Student: A lone lysine sits among the leucines and aromatic rings of this site, on a target named Lipoprotein. The binder is a nanobody, and numbering runs sequentially along each chain, without an antibody scheme.

The target sequence, possibly one domain of the protein: MKTRLLSTAIAAATLLALPATAACYADYKAKQDNPLKLHYGVIELPDVACGSAQDAAPEVSRRIAADGWTLLNVLGVFDDAGLDERKASAGPYFLRY

The starting nanobody: EVQLVESGGGLVQAGGSLRLFCAASGFTVSSYQISWLRQAPGKRREWVALIQTDGDTYYADSVKDRFTISRDNAKNTVSLQMNSLKPEDTAIYFCARGNRYSISIAVESYDYWGQGTQVTVSS

Computed backbone of the complex, before any changes:
Amino acid sequence: MKTRLLSTAIAAATLLALPATAACYADYKAKQDNPLKLHYGVIELPDVACGSAQDAAPEVSRRIAADGWTLLNVLGVFDDAGLDERKASAGPYFLRY
Amino acid sequence: EVQLVESGGGLVQAGGSLRLFCAASGFTVSSYQISWLRQAPGKRREWVALIQTDGDTYYADSVKDRFTISRDNAKNTVSLQMNSLKPEDTAIYFCARGNRYSISIAVESYDYWGQGTQVTVSS
Repeated sequence: MKTRLLSTAIAAATLLALPATAACYADYKAKQDNPLKLHYGVIELPDVACGSAQDAAPEVSRRIAADGWTLLNVLGVFDDAGLDERKASAGPYFLRY
Repeated sequence: EVQLVESGGGLVQAGGSLRLFCAASGFTVSSYQISWLRQAPGKRREWVALIQTDGDTYYADSVKDRFTISRDNAKNTVSLQMNSLKPEDTAIYFCARGNRYSISIAVESYDYWGQGTQVTVSS
């Protein structure tokens, strides 16, 4: 006498946690001419621009150009831990663009 | 305690040269942008030159090609070589430091100042 158990397949919806992408930032130097102006800024980057200062430069250059800034160079890329030490130096250019 | 002390000022004839020094204590000069600013009698303080942490230098148009800023990390000093001096260069010269990452030329961006050194250029 063979008892057949009906197997109910419970499809467990695995909640895939959305990847918590660490926010990525760059700091940079920029200038305007006639008259000379210089600023230090901090800008949030998309992941595709986050590999290096070299990878970040086209993204940073494009975004600051809308306000007439020429990128001198990206100094580095960093995560949230780098924000506090840079905030006072960036001043009005902290996460402005 | 952060301190900046200027020296090397004096009286010089037009066309002459002078070298100013800024001695820093309480911080490492290579870790900050250091600027020279000046104030002529009856005028507002104006930016003259700066050296950034990476060694990049910038100059006001009025002094470009005549003045050279440099840094001596071993002595913890910044200097300003001033050539081809003009009567219009007569001023009190200050060295100043801003925040760690700052590169602004705006006078209000500097937190620490020396007492200044007088430069007088006679015609």

How do they meet?

Tutor: The structures and binding effects here are all calculated, and none is measured. That lysine, the target's Lys29, meets Gln52, Asp54 and Asp56 of the binder's CDR2 loop. The binder's Trp47, Tyr58 and Ile105 cover a patch formed by target Leu36 and Leu38. In CDR3, Ile103 lies against the target strand carrying His39 and Tyr40, while Asn99 and Tyr101 reach the target's helical stretch from Glu85 to Ser89.

Student: The binder's Asp56 forms a salt bridge with target Lys29. What does Asp56Glu do?

Tutor: The swap is computed to be favorable, so this mutant becomes the parent sequence, the design that new swaps are made on and compared with. Glu56 keeps the charge but holds no lasting contact with the target, so the contacts don't explain the gain.

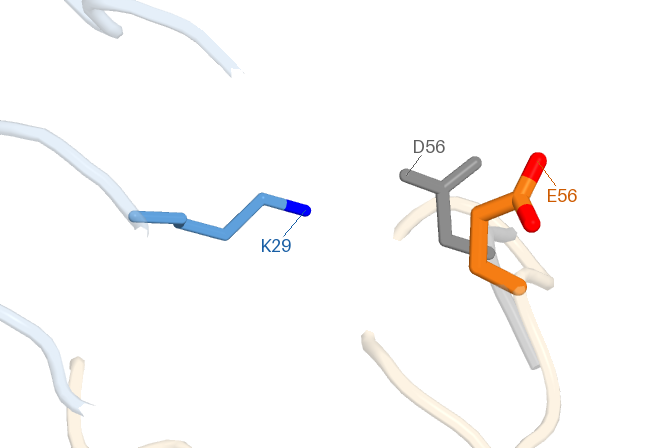
Asp56Glu near target Lys29, with the old side chain gray, the new one orange and the target's residues blue. These views use one predicted model apiece and draw its polar contacts as dashes; the text goes by what most predictions agree on, which may be fewer bonds.

Student: What about Gln52Ala? The glutamine hydrogen-bonds to the same lysine.

Tutor: The modelled interaction gets weaker, and Gln52 stays. Alanine hardly reaches target Lys29, and the binder's Tyr58 loses contact with target Leu36. The likely cost is the missing amide, since a methyl group cannot accept a hydrogen bond.

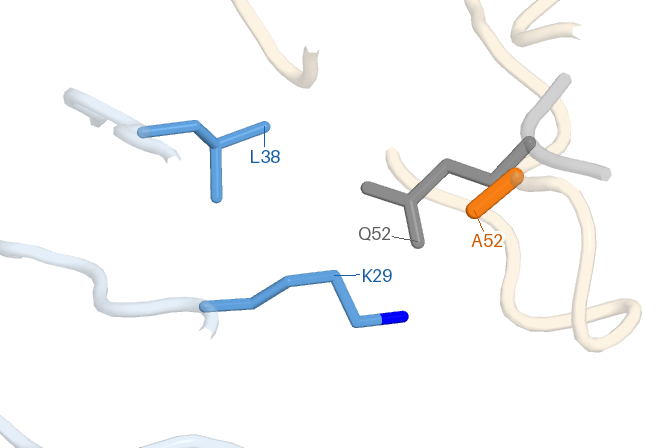
Gln52Ala beside target Lys29 and Leu38.

Student: Leu50 in CDR2 only grazes target Leu38. How does Leu50Tyr fare?

Tutor: It is computed to be unfavorable and is dropped. Tyr50 does rest against that leucine, so added contact is no guarantee of a gain. Perhaps the larger ring or its hydroxyl is awkward to accommodate.

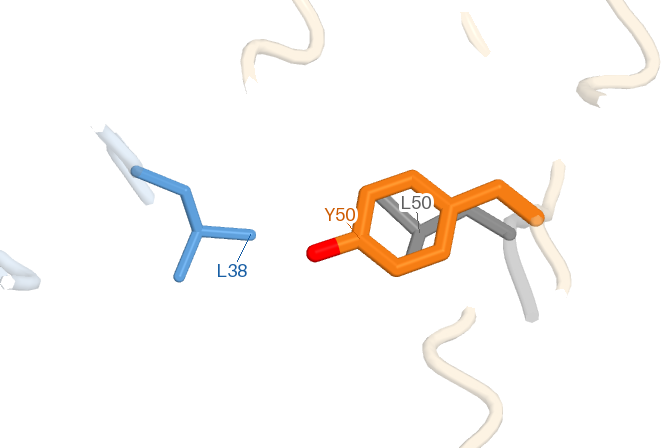
Leu50Tyr beside target Leu38.

Student: Take Asn99Gly + Ser104Asp + Ile105Leu, all in CDR3. Asn99 bonds to the backbone of target Ala88 and touches Ser89, Ser104 skims target Leu38, and Ile105 leans on target Leu36.

Tutor: The modelled interaction gets much weaker, so the parent sequence stands. Gly99 has no stable contact, Asp104 still skims target Leu38, and Leu105 touches both target leucines. Losing the hold on the helix could hurt, as could a charge beside a nonpolar patch, but the effects can't be separated.

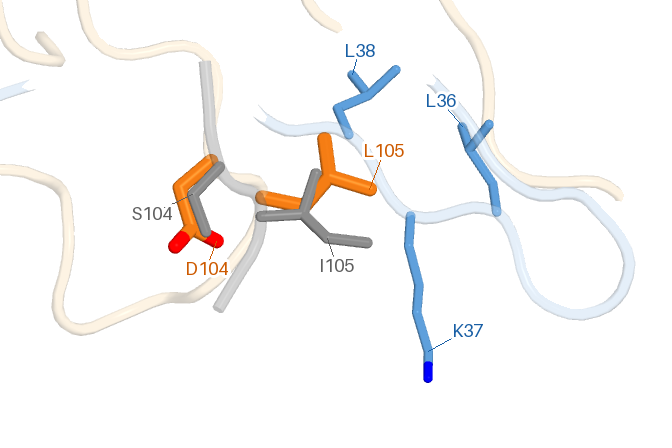
Ile105Leu and Ser104Asp with target Leu36, Lys37 and Leu38.

Student: Ile103 sits against the target's Lys29, Leu38, His39 and Tyr40. What happens with Ile103Phe?

Tutor: The modelled interaction gets stronger, and Phe103 joins Glu56 in the parent sequence. It keeps those neighbors, reaches target Leu72, and forms backbone-to-backbone hydrogen bonds with target His39 and Tyr40. The flat ring probably fills the space better while letting the main chain settle along the target strand.

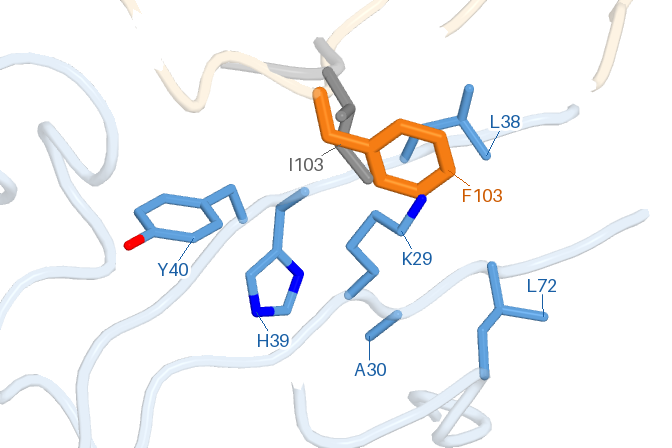
Ile103Phe among target Lys29, Leu38, His39, Tyr40 and Leu72.

Student: Ile105 now rests on target Leu38. And Ile105Thr?

Tutor: The computed effect is about neutral, so isoleucine stays. Thr105 touches target Lys37 and Leu38 and hydrogen-bonds to the latter's backbone, while the binder's Arg100 gains a salt bridge with target Glu85. The polar gains may just offset the loss of hydrophobic surface.

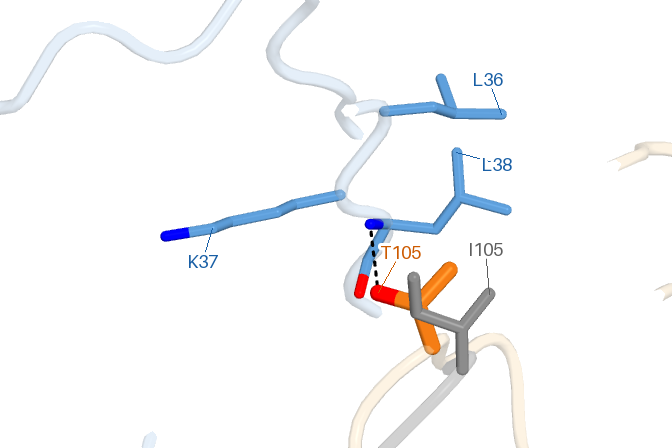
Ile105Thr alongside target Leu36, Lys37 and Leu38.

Student: Consider Gln52Asp + Glu56Asp + Phe103Ile. In this parent sequence Gln52 only brushes target Lys29, Glu56 has no regular partner, and Phe103 spans the target strand and Leu72.

Tutor: That mutant is computed to be strongly unfavorable and is set aside. Both aspartates form salt bridges with target Lys29, and the binder's Tyr58 reaches target Leu72. Ile103, however, loses that leucine and both backbone bonds. Given the single swap at 103, losing the ring probably contributes, and the salt bridges don't rescue the mutant.

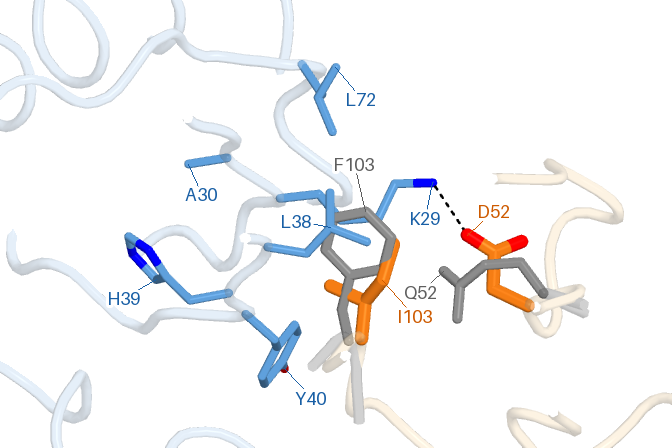
Phe103Ile and Gln52Asp with target Lys29, Leu38, His39, Tyr40 and Leu72.

Student: Asn99 lies against target Ala88 and Ser89. What comes of Asn99Tyr?

Tutor: The modelled interaction is essentially unchanged, and Asn99 is retained. Tyrosine meets the same small residues, which may offer a ring little extra surface to cover.

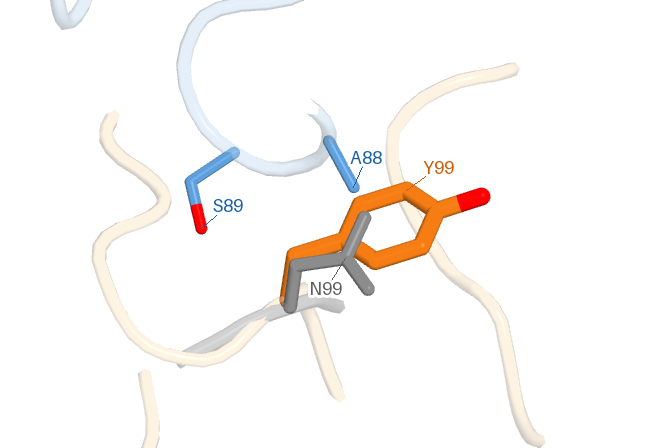
Asn99Tyr beside target Ala88 and Ser89.

Student: How about Gln33Asn + Ile105Thr + Ser109Ala? Gln33 in CDR1 and Ser109 in CDR3 have no persistent target contact, and Ile105 touches target Leu38.

Tutor: Together they are computed to be favorable, and all three enter the parent sequence. Thr105 touches target Lys37 and Leu38, bonding to the Leu38 backbone through both its side chain and its main chain. The binder's framework Asp61 gains a bond to the backbone of target Leu36, while Phe103 gives up its bond to target His39 and its packing against Tyr40. Asn33 and Ala109 stay off the target. Since threonine alone is neutral, they may help indirectly by shaping the loops, but no single swap earns the credit.

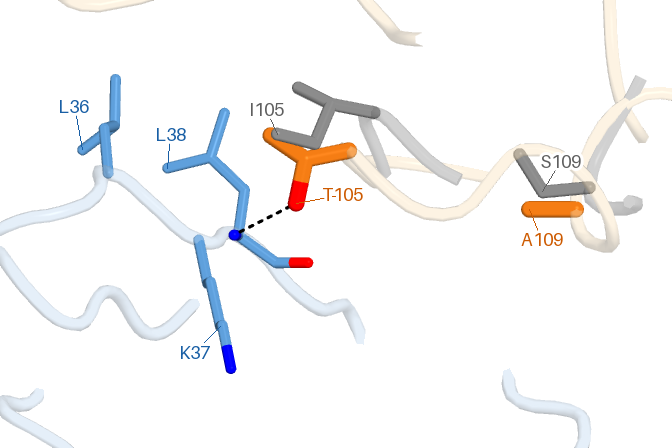
Ile105Thr and Ser109Ala with target Leu36, Lys37 and Leu38.

Student: Phe103 now contacts the target's Lys29, Leu38, His39 and Leu72, with a backbone bond to Tyr40. What does Phe103Pro do?

Tutor: It makes the modelled interaction far weaker and is discarded. Pro103 keeps only target Lys29 and Leu38. Contacts shift elsewhere too, with the binder's Asp54 gaining a salt bridge and Asp61 losing its bond. Proline lacks a backbone NH and restricts the main chain, which probably spoils pairing with the strand.

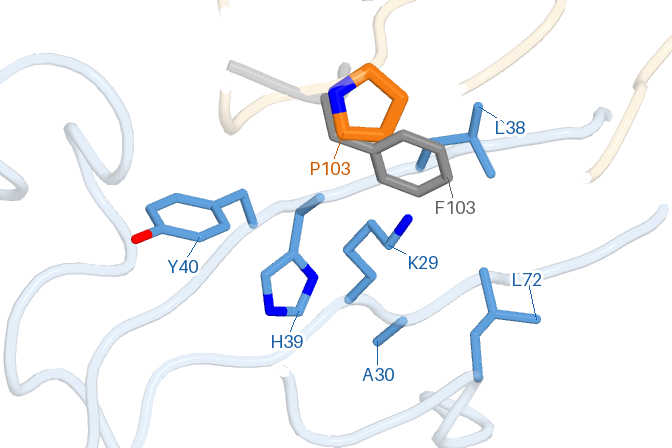
Phe103Pro among target Lys29, Leu38, His39, Tyr40 and Leu72.

Student: Tyr101 nestles among the target's Tyr40, Glu85, Arg86 and Ser89, hydrogen-bonding to Glu85 and, through its backbone, to Ser89. What about Tyr101Phe?

Tutor: It is computed to make little difference, so tyrosine remains. Phe101 preserves everything except the bond to target Glu85, suggesting that the ring matters more than the hydroxyl.

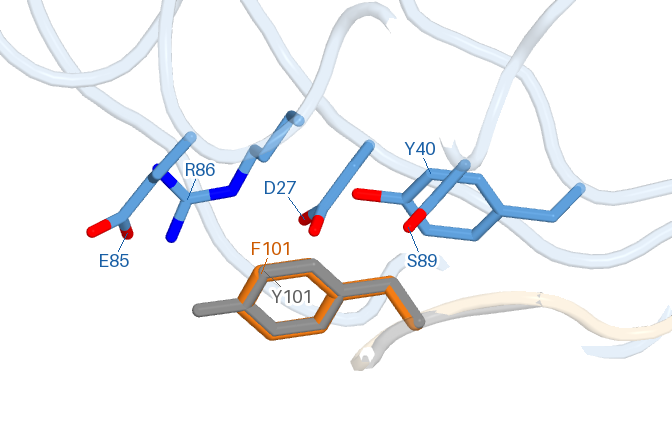
Tyr101Phe with target Tyr40, Glu85, Arg86 and Ser89.

Student: Next door, Ser102 makes only glancing contact with target Ser89. How does Ser102Phe turn out?

Tutor: The swap is computed to be very unfavorable and isn't kept. The ring finds no new partner, and the binder's Asn99 comes away from target Ala88 and Ser89, although Arg100 gains a salt bridge to target Glu85. The bulk may displace the loop.

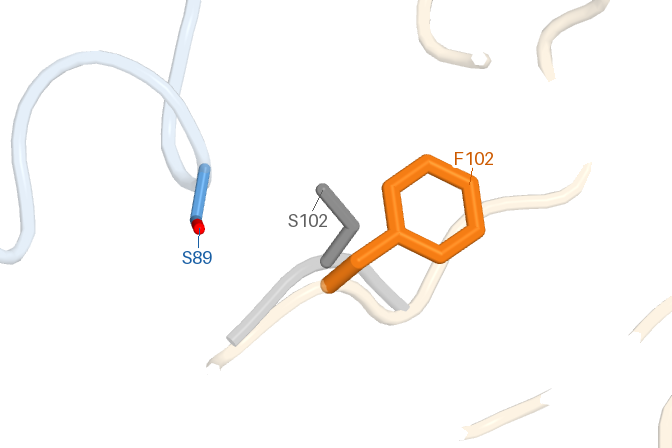
Ser102Phe near target Ser89.

Student: And Ser102Thr, from that same glancing contact?

Tutor: The modelled interaction holds about level, and serine stays. Threonine likewise just grazes target Ser89, so there seems to be room for a methyl group but no reward for it.

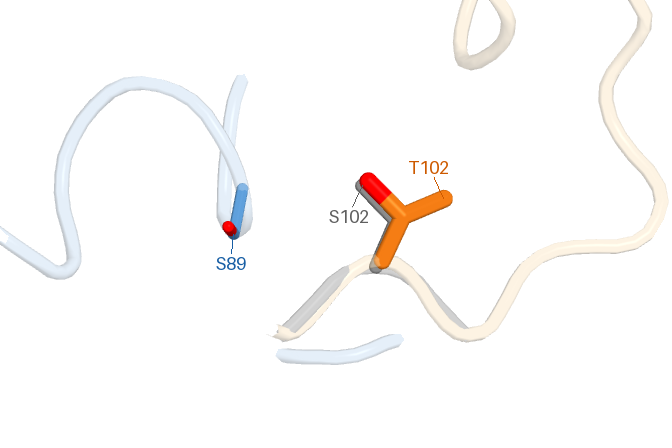
Ser102Thr near target Ser89.

Student: Take Asn99Met + Tyr101Asn + Phe103Trp. Asn99 and Tyr101 lie on the target's helical stretch, and Phe103 on its strand.

Tutor: The modelled interaction gets much weaker, leaving the parent sequence as it is. Met99 and Trp103 keep their predecessors' contacts, but Asn101 retains only target Tyr40. The binder's Arg100 and Ser102 pick up bonds to target Ser89. Losing the ring at 101 is a plausible cause, though this mutant doesn't isolate it.

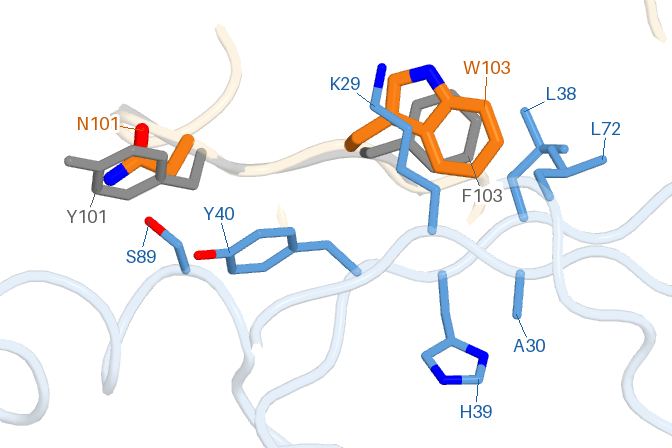
Phe103Trp and Tyr101Asn with target Lys29, Leu38, His39, Tyr40, Leu72 and Ser89.

Student: What of Asn99Phe, where the asparagine touches target Ala88 and Ser89?

Tutor: No real change is computed, and the swap is left out. Phenylalanine meets the same pair, as tyrosine does, so this spot appears tolerant of larger side chains.

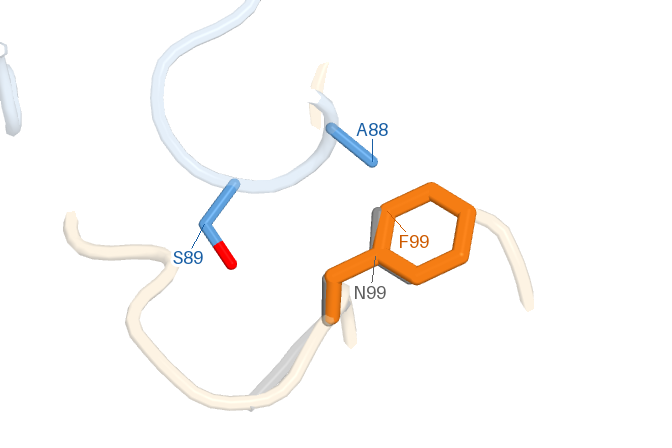
Asn99Phe beside target Ala88 and Ser89.

Student: Ser104 scarcely meets target Leu38. What follows from Ser104Asn?

Tutor: It is computed to be unfavorable, so Ser104 stays. Asparagine brushes target Leu38 and His39, and the binder's Phe103 regains its backbone bond with that histidine. These contacts don't account for the loss.

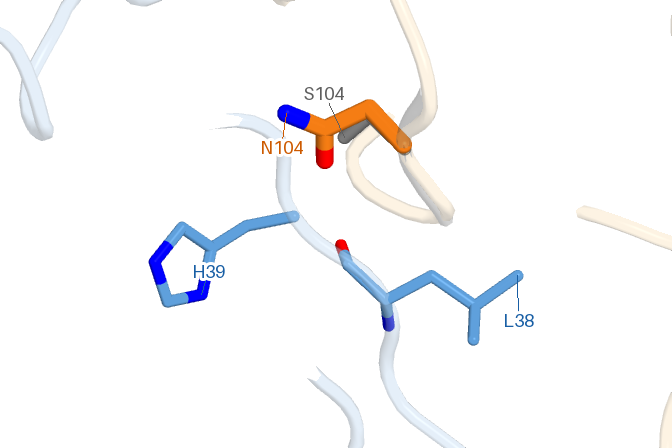
Ser104Asn beside target Leu38 and His39.

Student: Consider Tyr58Phe + Tyr59Asn + Phe103Met. In CDR2, Tyr58 covers target Leu36 and Leu38 and Tyr59 skims Leu36, while Phe103 touches target Lys29, Leu38, His39 and Leu72.

Tutor: The combination is computed to be highly unfavorable, and none of it is kept. Phe58 and Asn59 make the same contacts as before, and Asn99 gains a bond to the backbone of target Ala88. Met103 keeps the backbone bond to target Tyr40 but loses His39 and Leu72. A flexible chain may fill that space less well than a ring, though the CDR2 swaps could contribute.

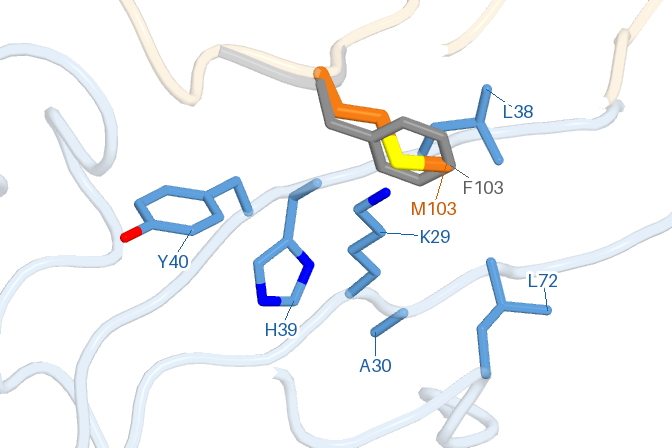
Phe103Met among target Lys29, Leu38, His39, Tyr40 and Leu72.

Student: How about Glu56Asp + Phe103Ile + Thr105Ile? Glu56 has no settled contact, while Phe103 and Thr105 both bond to the target strand's backbone.

Tutor: The modelled interaction gets far weaker, and the parent sequence stands. The binder's Asp54 and Asp56 form salt bridges with target Lys29, but the backbone bonds at 103 and 105 disappear, as does the bond from Asp61. Ile103 also falls short of target Leu72. The fit along the strand seems to be worth more than those charge pairs.

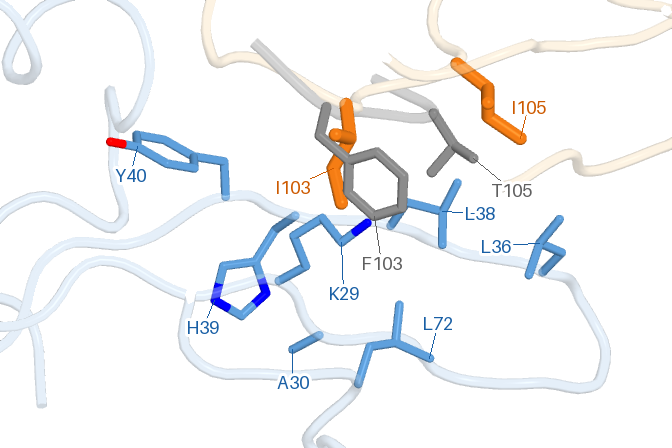
Phe103Ile and Thr105Ile with target Lys29, Leu36, Leu38, His39, Tyr40 and Leu72.

Student: Which design comes out best overall?

Tutor: The one carrying Gln33Asn + Asp56Glu + Ile103Phe + Ile105Thr + Ser109Ala. Its modelled interaction is much stronger than the starting nanobody's, and its interface is predicted with confidence.

Its sequence: EVQLVESGGGLVQAGGSLRLFCAASGFTVSSYNISWLRQAPGKRREWVALIQTDGETYYADSVKDRFTISRDNAKNTVSLQMNSLKPEDTAIYFCARGNRYSFSTAVEAYDYWGQGTQVTVSS

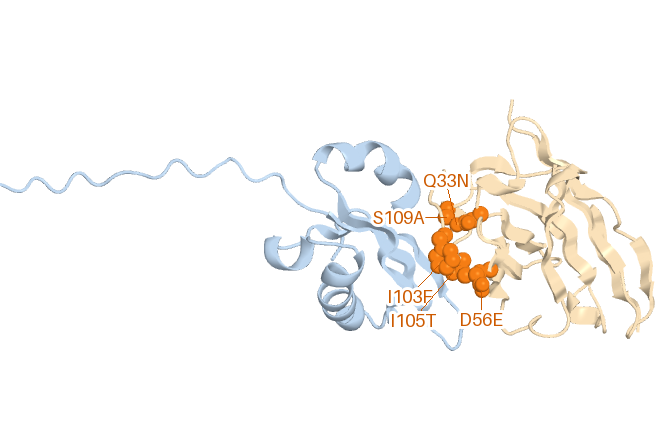
The whole final complex, with the target pale blue, the binder pale orange and side chains that differ from the start as orange spheres.

Student: So what does this target want from a binder?

Tutor: The predictions favor a CDR3 that pairs with the target backbone at Leu38 and Tyr40. Phenylalanine suits binder position 103, where it reaches target Leu72, and either tyrosine or phenylalanine suits 101, against the helix. Threonine at 105 adds hydrogen bonds, though its computed benefit appears only alongside Asn33 and Ala109. Around that core, the binder's Trp47 and Tyr58 cover target Leu36 and Leu38, its Asp61 bonds to the target backbone, and its Gln52 gives target Lys29 a polar partner. Position 99 accepts asparagine or an aromatic ring.

The predictions disfavor proline or isoleucine at 103, a bulky ring at 102, tyrosine at 50, alanine at 52 and asparagine in place of the small serine at 104. They also give no support to adding salt bridges to target Lys29, since every mutant that gains one fares worse, albeit with other changes at the interface.